# Mutating a helical minibinder against a DUF4160 protein

The starting design is a 63-residue minibinder with two helices, and its target is a DUF4160 domain-containing protein from Senegalimassilia.

Target sequence: MGMTPIYFREGGLAFGWFSNESGEPAHVHVFKGKDRSTSAKFWLNEDGPELAHNKARLSDRELRIAYAHINANRYRLMARWLSQFGA

Starting binder: MSEEELRRLFRQAMKAYRRFKRYKRRVAEDGDDPETRRRLREAKREFTKAFKEFLRALEEEES

The two are predicted to dock like this:
């Protein structure tokens, strides 16, 4: 549903959101390669990112890399989430 | 701005956001009565304040 705005890319992973994400807790999607139909979803919790699902079937290594990037960018990701979906 | 203060503002914004979304959902699902609408407006105001404070701190840290 909707477009898939990408906020940033690192190491073959893309991080972003679907266009219509109203009502959910703050999160970010991780996409592998150019496929945007599935993702790995992480909640943006106070204590760090938490994997919600891995429908894109990222490997354990890819999930650890994604976690590290989301954690390193957690404040910017939360600010972007709130700007897009919090009003 | 210290990392600890940025973390505090982050947590404050997240808490306010969750409260705001809870009332927004209540209005959408249970209908909106005057009391619930009032609480939603208050929650939105508090979220907006907390988010702006967090955003300003984040922008200063990254400048």
């Amino acid at each position: 549903m909707g477009m898939t705005p990408i906020y940033f890319r690192e190491g073959g992973l893309a991080f972003g959101w679907f266009s219509n994400e109203s009502g959910e807790p703050a999160h970010v999607h991780v996409f592998k390669g150019k496929d945007r139909s599935t993702s790995a979803k992480f909640w943006l919790n106070e204590d760090g990112p938490e994997l919600a699902h891995n429908k894109a079937r990222l490997s354990d290594r890819e999930l650890r890399i994604a976690y590290a990037h989301i954690n390193a960018n957690r404040y910017r990701l939360m600010a972007r989430w709130l700007s897009q979906f919090g009003a | 701005m210290s990392e600890e203060e940025l973390r505090r503002l982050f947590r404050q914004a997240m808490k306010a956001y969750r409260r705001f979304k809870r009332y927004k959902r209540r209005v959408a699902e249970d209908g909106d009565d005057p009391e619930t609408r009032r609480r939603l407006r208050e929650a939105k105001r508090e979220f907006t304040k907390a988010f702006k404070e967090f955003l300003r701190a984040l922008e200063e840290e990254e400048s």

Both binder helices lie against the target helix that carries Arg74, Tyr75, Met78 and Leu82. The first also reaches a target loop at Glu46, while the second touches the target's Arg76, Ala79 and Ser83.

Every structure and binding effect here comes from computation, with nothing measured. Each mutant is built on the best design so far, called the reference, and compared with it.

## Lys49Ala

Lys49, on the binder's second helix, has no lasting contact with the target. Replacing it with alanine is predicted to be harmless but brings no gain. Alanine makes no contact either and generally suits helices, which probably explains the tolerance. The starting design remains the reference.

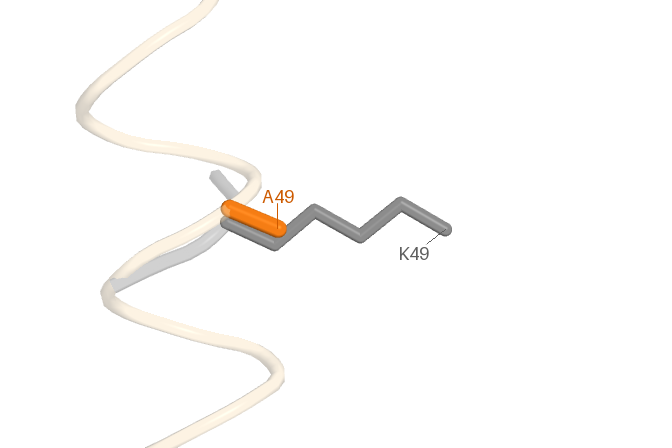
Lys49Ala, with no target residue near enough to draw; close-ups show the old side chain in gray, the new one in orange and target residues in blue. These views use one predicted model apiece and draw its polar contacts as dashes; some don't hold up in repeat predictions, and the text doesn't count them.

## Met14Ile

The binder's Met14 sits on the first helix, against the target's Met78. With isoleucine here, predicted affinity rises, and this mutant becomes the reference.

Ile14 keeps Met78 and also touches the target's Glu46. Elsewhere, binder Phe10 picks up target Arg74, binder Phe54 picks up Met78, and binder Lys21 hydrogen-bonds to the backbone of target Phe85. The binder's Arg18 loses its salt bridge to Glu46, and its Phe51 loses target Ala79. A stiffer, branched side chain may settle the packing around Met78, though so much shifts that no single contact can take the credit.

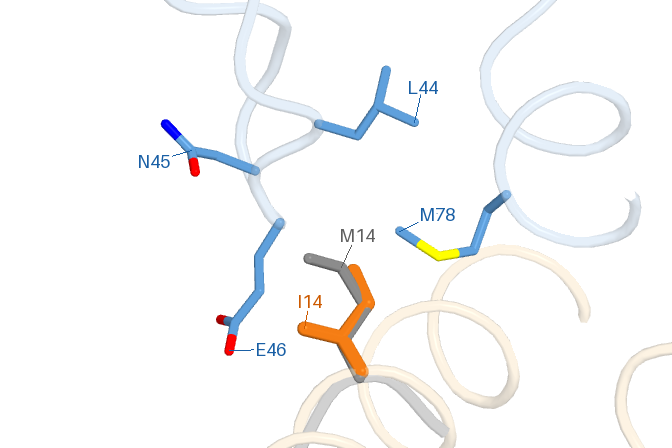
Met14Ile beside the target's Leu44, Asn45, Glu46 and Met78.

## Ala28Arg

Ala28 lies late in the binder's first helix, clear of the target. Predicted binding is essentially unchanged with arginine, so the mutation is not kept. Even this long side chain finds no steady partner. A salt bridge appears elsewhere, between binder Arg11 and target Asp47, without an overall benefit.

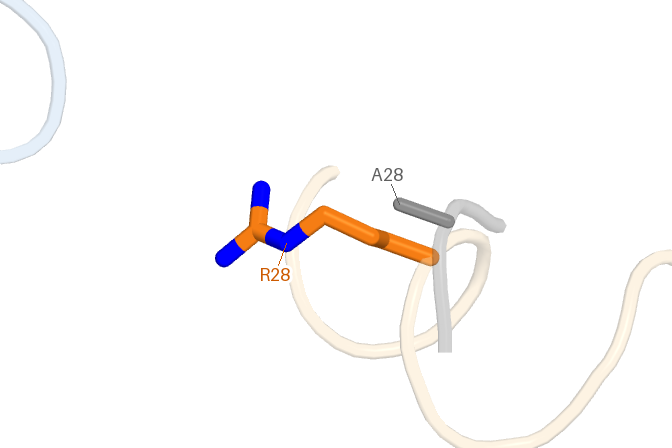
Ala28Arg, with no target residue within drawing range.

## Leu6Tyr

Near the start of the first helix, the binder's Leu6 rests against the target's Tyr75. Tyrosine in its place is predicted to be very harmful, and leucine stays.

The mutant cannot be placed on the target with confidence, so there are no new contacts to interpret. One possibility is that a long, rigid ring will not fit where leucine does.

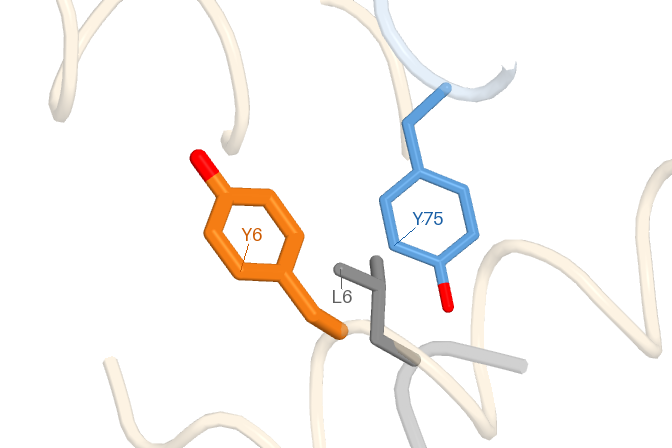
Leu6Tyr with the target's Tyr75.

## Glu3Arg

The binder's Glu3 forms a salt bridge with target Arg74 and a hydrogen bond with target Tyr75. Reversing its charge leaves predicted binding about the same, and the reference keeps glutamate.

Arg3 holds neither interaction. Polar contacts at an exposed helix end compete with water, so these may be worth less than they look.

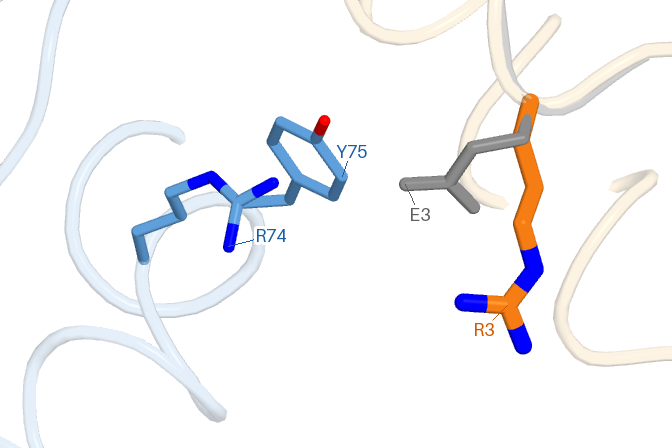
Glu3Arg with the target's Arg74 and Tyr75.

## Arg11Lys

Arg11, on the binder's first helix, leans on the target's Glu46. Predicted affinity is higher with lysine, which joins Ile14 in the reference.

Lys11 keeps that contact and adds a salt bridge to the target's Asp47. Both side chains are positive, so the shorter lysine may simply fit this acidic loop better. The bridge alone is an uncertain explanation, since Arg11 also reaches Asp47 in the Ala28Arg mutant with no predicted gain.

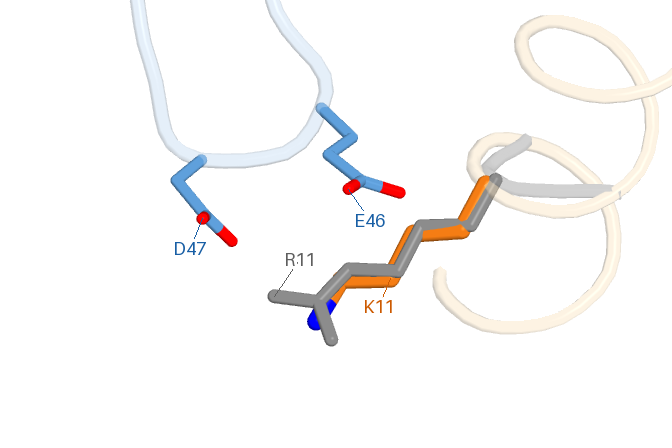
Arg11Lys beside the target's Glu46 and Asp47.

## Phe54His

From the binder's second helix, Phe54 covers the target's Tyr75, Met78 and Ala79. Predicted affinity falls sharply with histidine, and the mutation is dropped.

His54 still touches Tyr75 and Ala79 and even hydrogen-bonds to the Tyr75 backbone, but it loses Met78. A smaller, polar ring probably covers this greasy patch poorly, and the hydrogen bond does not compensate.

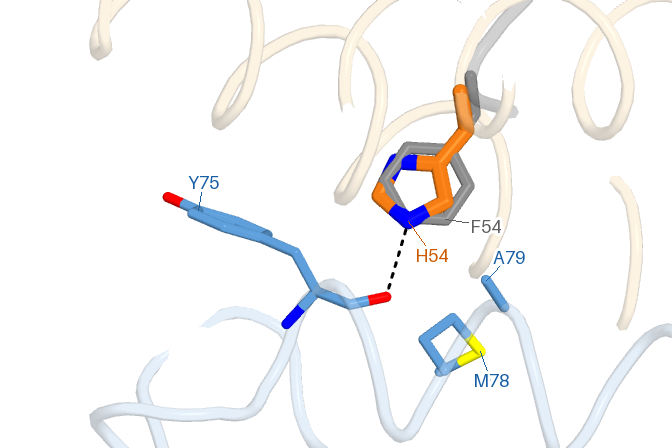
Phe54His with the target's Tyr75, Met78 and Ala79.

## Phe54Ile

Here the same binder phenylalanine, lying over target Tyr75, Met78 and Ala79, becomes isoleucine. Predicted binding is greatly reduced, so Phe54 stays.

No reliable bound arrangement emerges. Histidine offers a ring and isoleucine offers hydrophobicity, yet neither suffices, which suggests the site needs a side chain that is large, flat and nonpolar all at once.

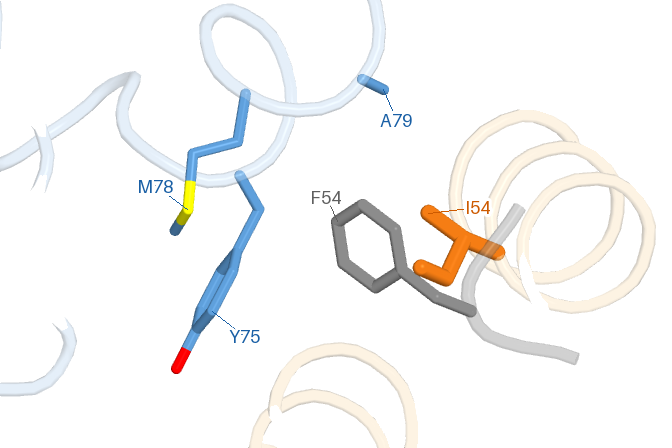
Phe54Ile against the target's Tyr75, Met78 and Ala79.

## Lys24Gln

Lys24, on the binder's first helix, hydrogen-bonds to the backbone of the target's Ala87. The swap to glutamine is predicted to be harmless, with no advantage, and is not carried forward.

Gln24 only grazes Ala87, while binder Arg7 gains a salt bridge to target Asp47. Either the original bond at this edge matters little, or the changes offset each other.

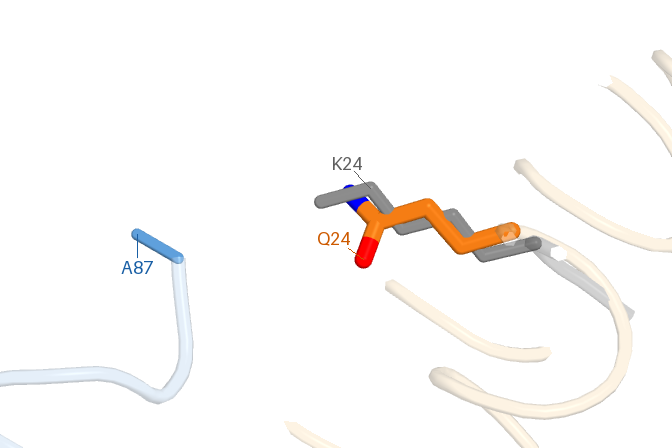
Lys24Gln near the target's Ala87.

## Leu6Tyr with Lys11 present

The binder's Leu6, still in contact with target Tyr75, is changed to tyrosine in a reference that now includes Lys11. Predicted affinity is again far lower, and the mutant is set aside. The complex again cannot be modelled confidently, so the apparent poor fit of tyrosine holds in both backgrounds.

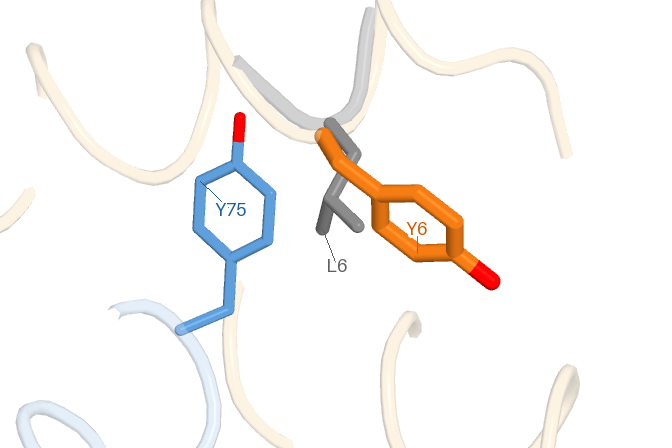
Leu6Tyr next to the target's Tyr75.

## Phe10Thr

Phe10, on the binder's first helix, spans the target's Glu46, Arg74, Tyr75 and Met78. Putting threonine here is predicted to be strongly harmful, and the reference stands.

Thr10 merely brushes Tyr75 and Met78. The binder also loses its hydrogen bonds from Glu3 to target Tyr75 and from Tyr17 to the target's Glu24 backbone, along with the contact between Ile14 and target Glu46. Binder Tyr17 and Phe54 gain contacts with target Phe85 and Leu82, respectively. Removing the ring probably leaves a gap that this rearrangement cannot fill.

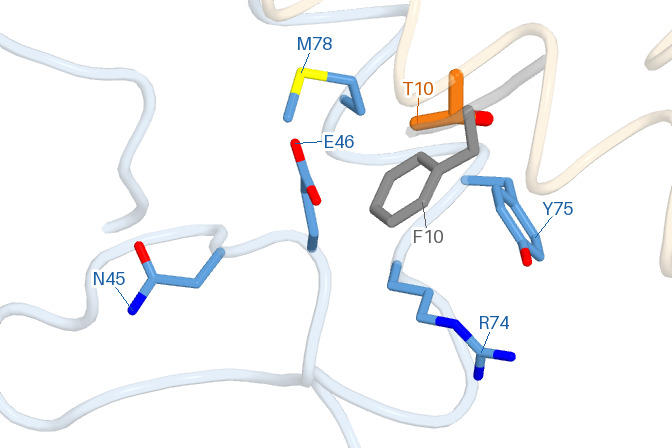
Phe10Thr among the target's Asn45, Glu46, Arg74, Tyr75 and Met78.

## Tyr17Phe

The binder's Tyr17, midway along the first helix, nestles against target Trp81, Leu82 and Gly86, and hydrogen-bonds to Trp81 and the target's Glu24 backbone. Phenylalanine removes only its hydroxyl. Predicted affinity falls steeply, so tyrosine is retained.

Phe17 still meets Trp81 and Leu82 and trades Gly86 for target Phe85, but the hydrogen bonds are gone. The hydroxyl likely fixes the ring in place and satisfies target polar groups that the ring shields from water.

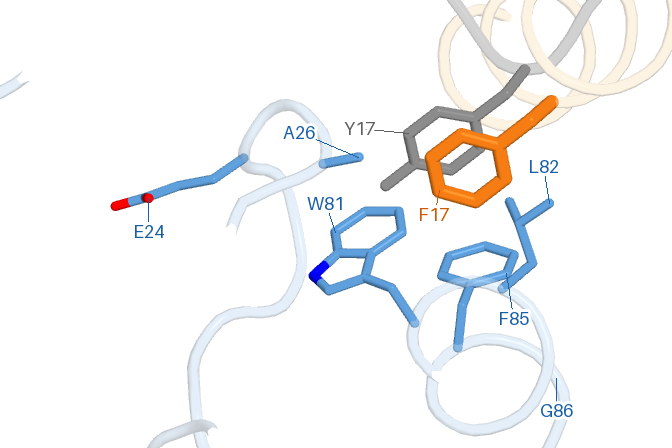
Tyr17Phe with the target's Glu24, Ala26, Trp81, Leu82, Phe85 and Gly86.

## Phe51Ile

On the binder's second helix, Phe51 lies across the target's Leu82 and Ser83. Predicted binding is reduced with isoleucine, though less severely than at position 54, and the mutation is not kept. Ile51 holds Leu82 but no longer reaches Ser83, so the shorter side chain probably buries less surface.

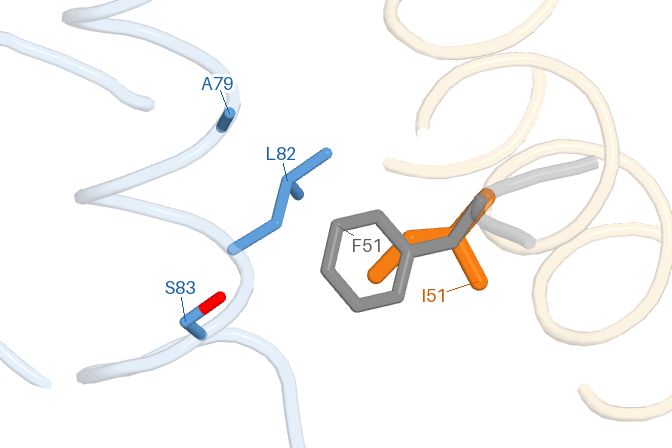
Phe51Ile with the target's Ala79, Leu82 and Ser83.

## Phe47Trp

The binder's Phe47, one turn earlier on that helix, contacts target Leu82 and Gly86. With tryptophan, predicted affinity is much lower, and phenylalanine stays.

This mutant gives no trustworthy model of the complex. The larger ring may crowd the target or the binder's own first helix, but there are no contacts to confirm either idea.

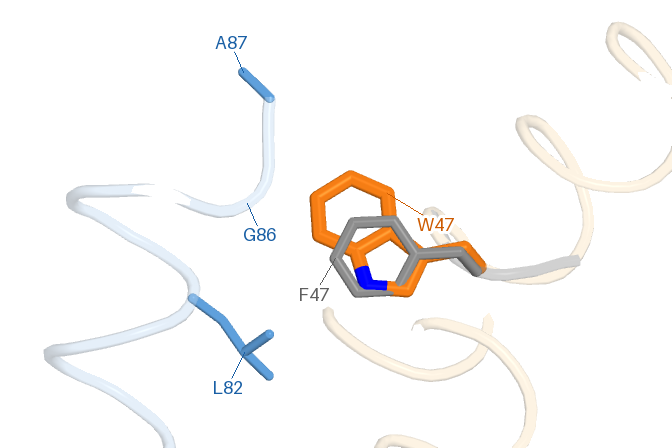
Phe47Trp near the target's Leu82, Gly86 and Ala87.

## Ala13Val

Ala13, on the binder's first helix, only just reaches the target's Leu82. Valine is predicted to be helpful and enters the reference alongside Ile14 and Lys11.

Val13 makes full contact with Leu82, although binder Phe47 loses target Gly86 in this model. The added methyl groups likely fill spare room beside a hydrophobic target side chain.

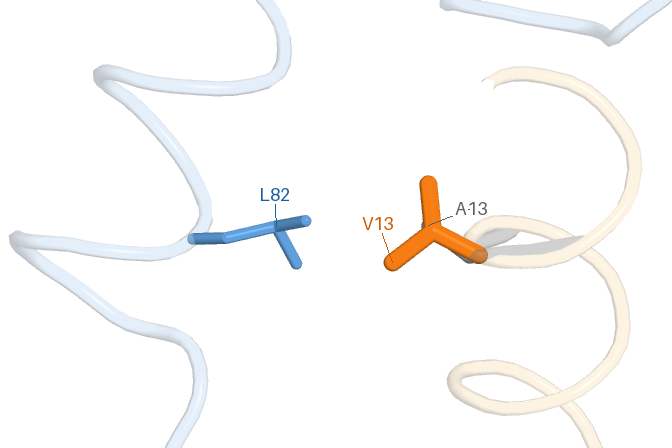
Ala13Val beside the target's Leu82.

## Lys21Arg

In the current reference, Lys21 of the binder's first helix skims the target's Gly23 and Phe85. Predicted binding is improved by arginine, making this mutant the reference.

Arg21 hydrogen-bonds to the backbone of target Gly23 and Glu24 and lies along Glu24 and Pro25. Its longer reach and flat guanidinium group, which can donate several hydrogen bonds at once, probably suit this loop's carbonyls.

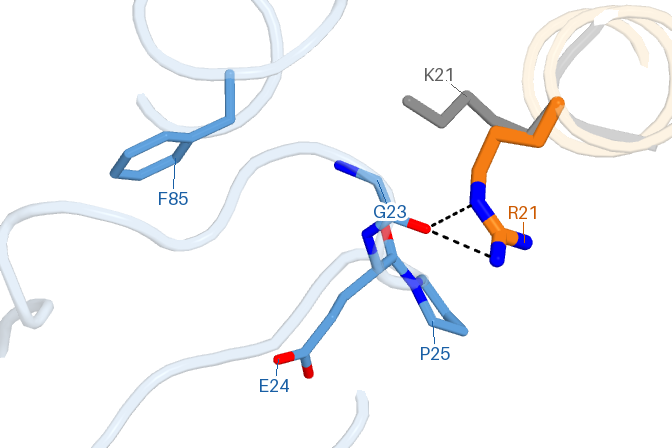
Lys21Arg with the target's Gly23, Glu24, Pro25 and Phe85.

## The resulting design

The best design overall is Arg11Lys/Ala13Val/Met14Ile/Lys21Arg, with all its mutations on the first helix.

Final binder: MSEEELRRLFKQVIKAYRRFRRYKRRVAEDGDDPETRRRLREAKREFTKAFKEFLRALEEEES

Its predicted affinity is far higher than that of the starting design, and its interface is modelled with confidence. Some contacts vary between models: here binder Phe47 touches target Gly86 again, while binder Lys11 keeps target Glu46 but lacks the Asp47 salt bridge.

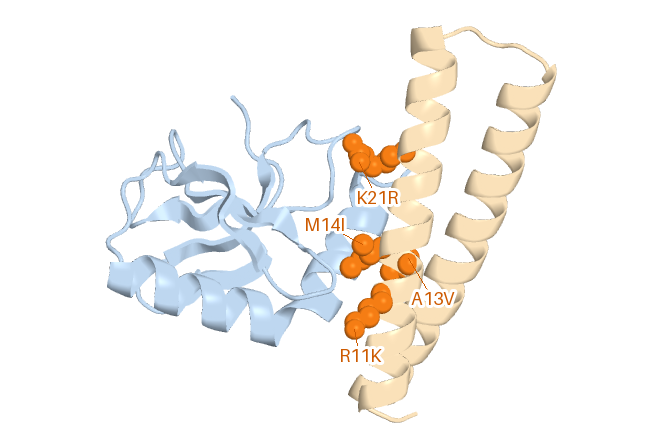
The whole final complex, with the target in pale blue, the binder in pale orange and the side chains that differ from the start as orange spheres.

## What this target wants from a binder

The predictions favor close nonpolar coverage of the target's Tyr75, Met78, Ala79 and Leu82. On the binder, that means phenylalanine at 10, 47, 51 and 54, leucine at 6, and branched hydrophobic residues at 13 (valine) and 14 (isoleucine).

Among polar groups, they favor the binder's Tyr17 hydroxyl toward target Trp81 and Glu24, arginine at 21 for the backbone of the target's Gly23 loop, and lysine at 11 beside target Glu46 and Asp47. Binder positions 3, 24, 28 and 49 appear tolerant, although each is tested with only one substitution.

The changes predicted to cost affinity, and so the ones to avoid, are smaller or more polar side chains at binder positions 10 and 54, a shorter one at 51, bulkier rings at 6 and 47, and removal of the hydroxyl at 17.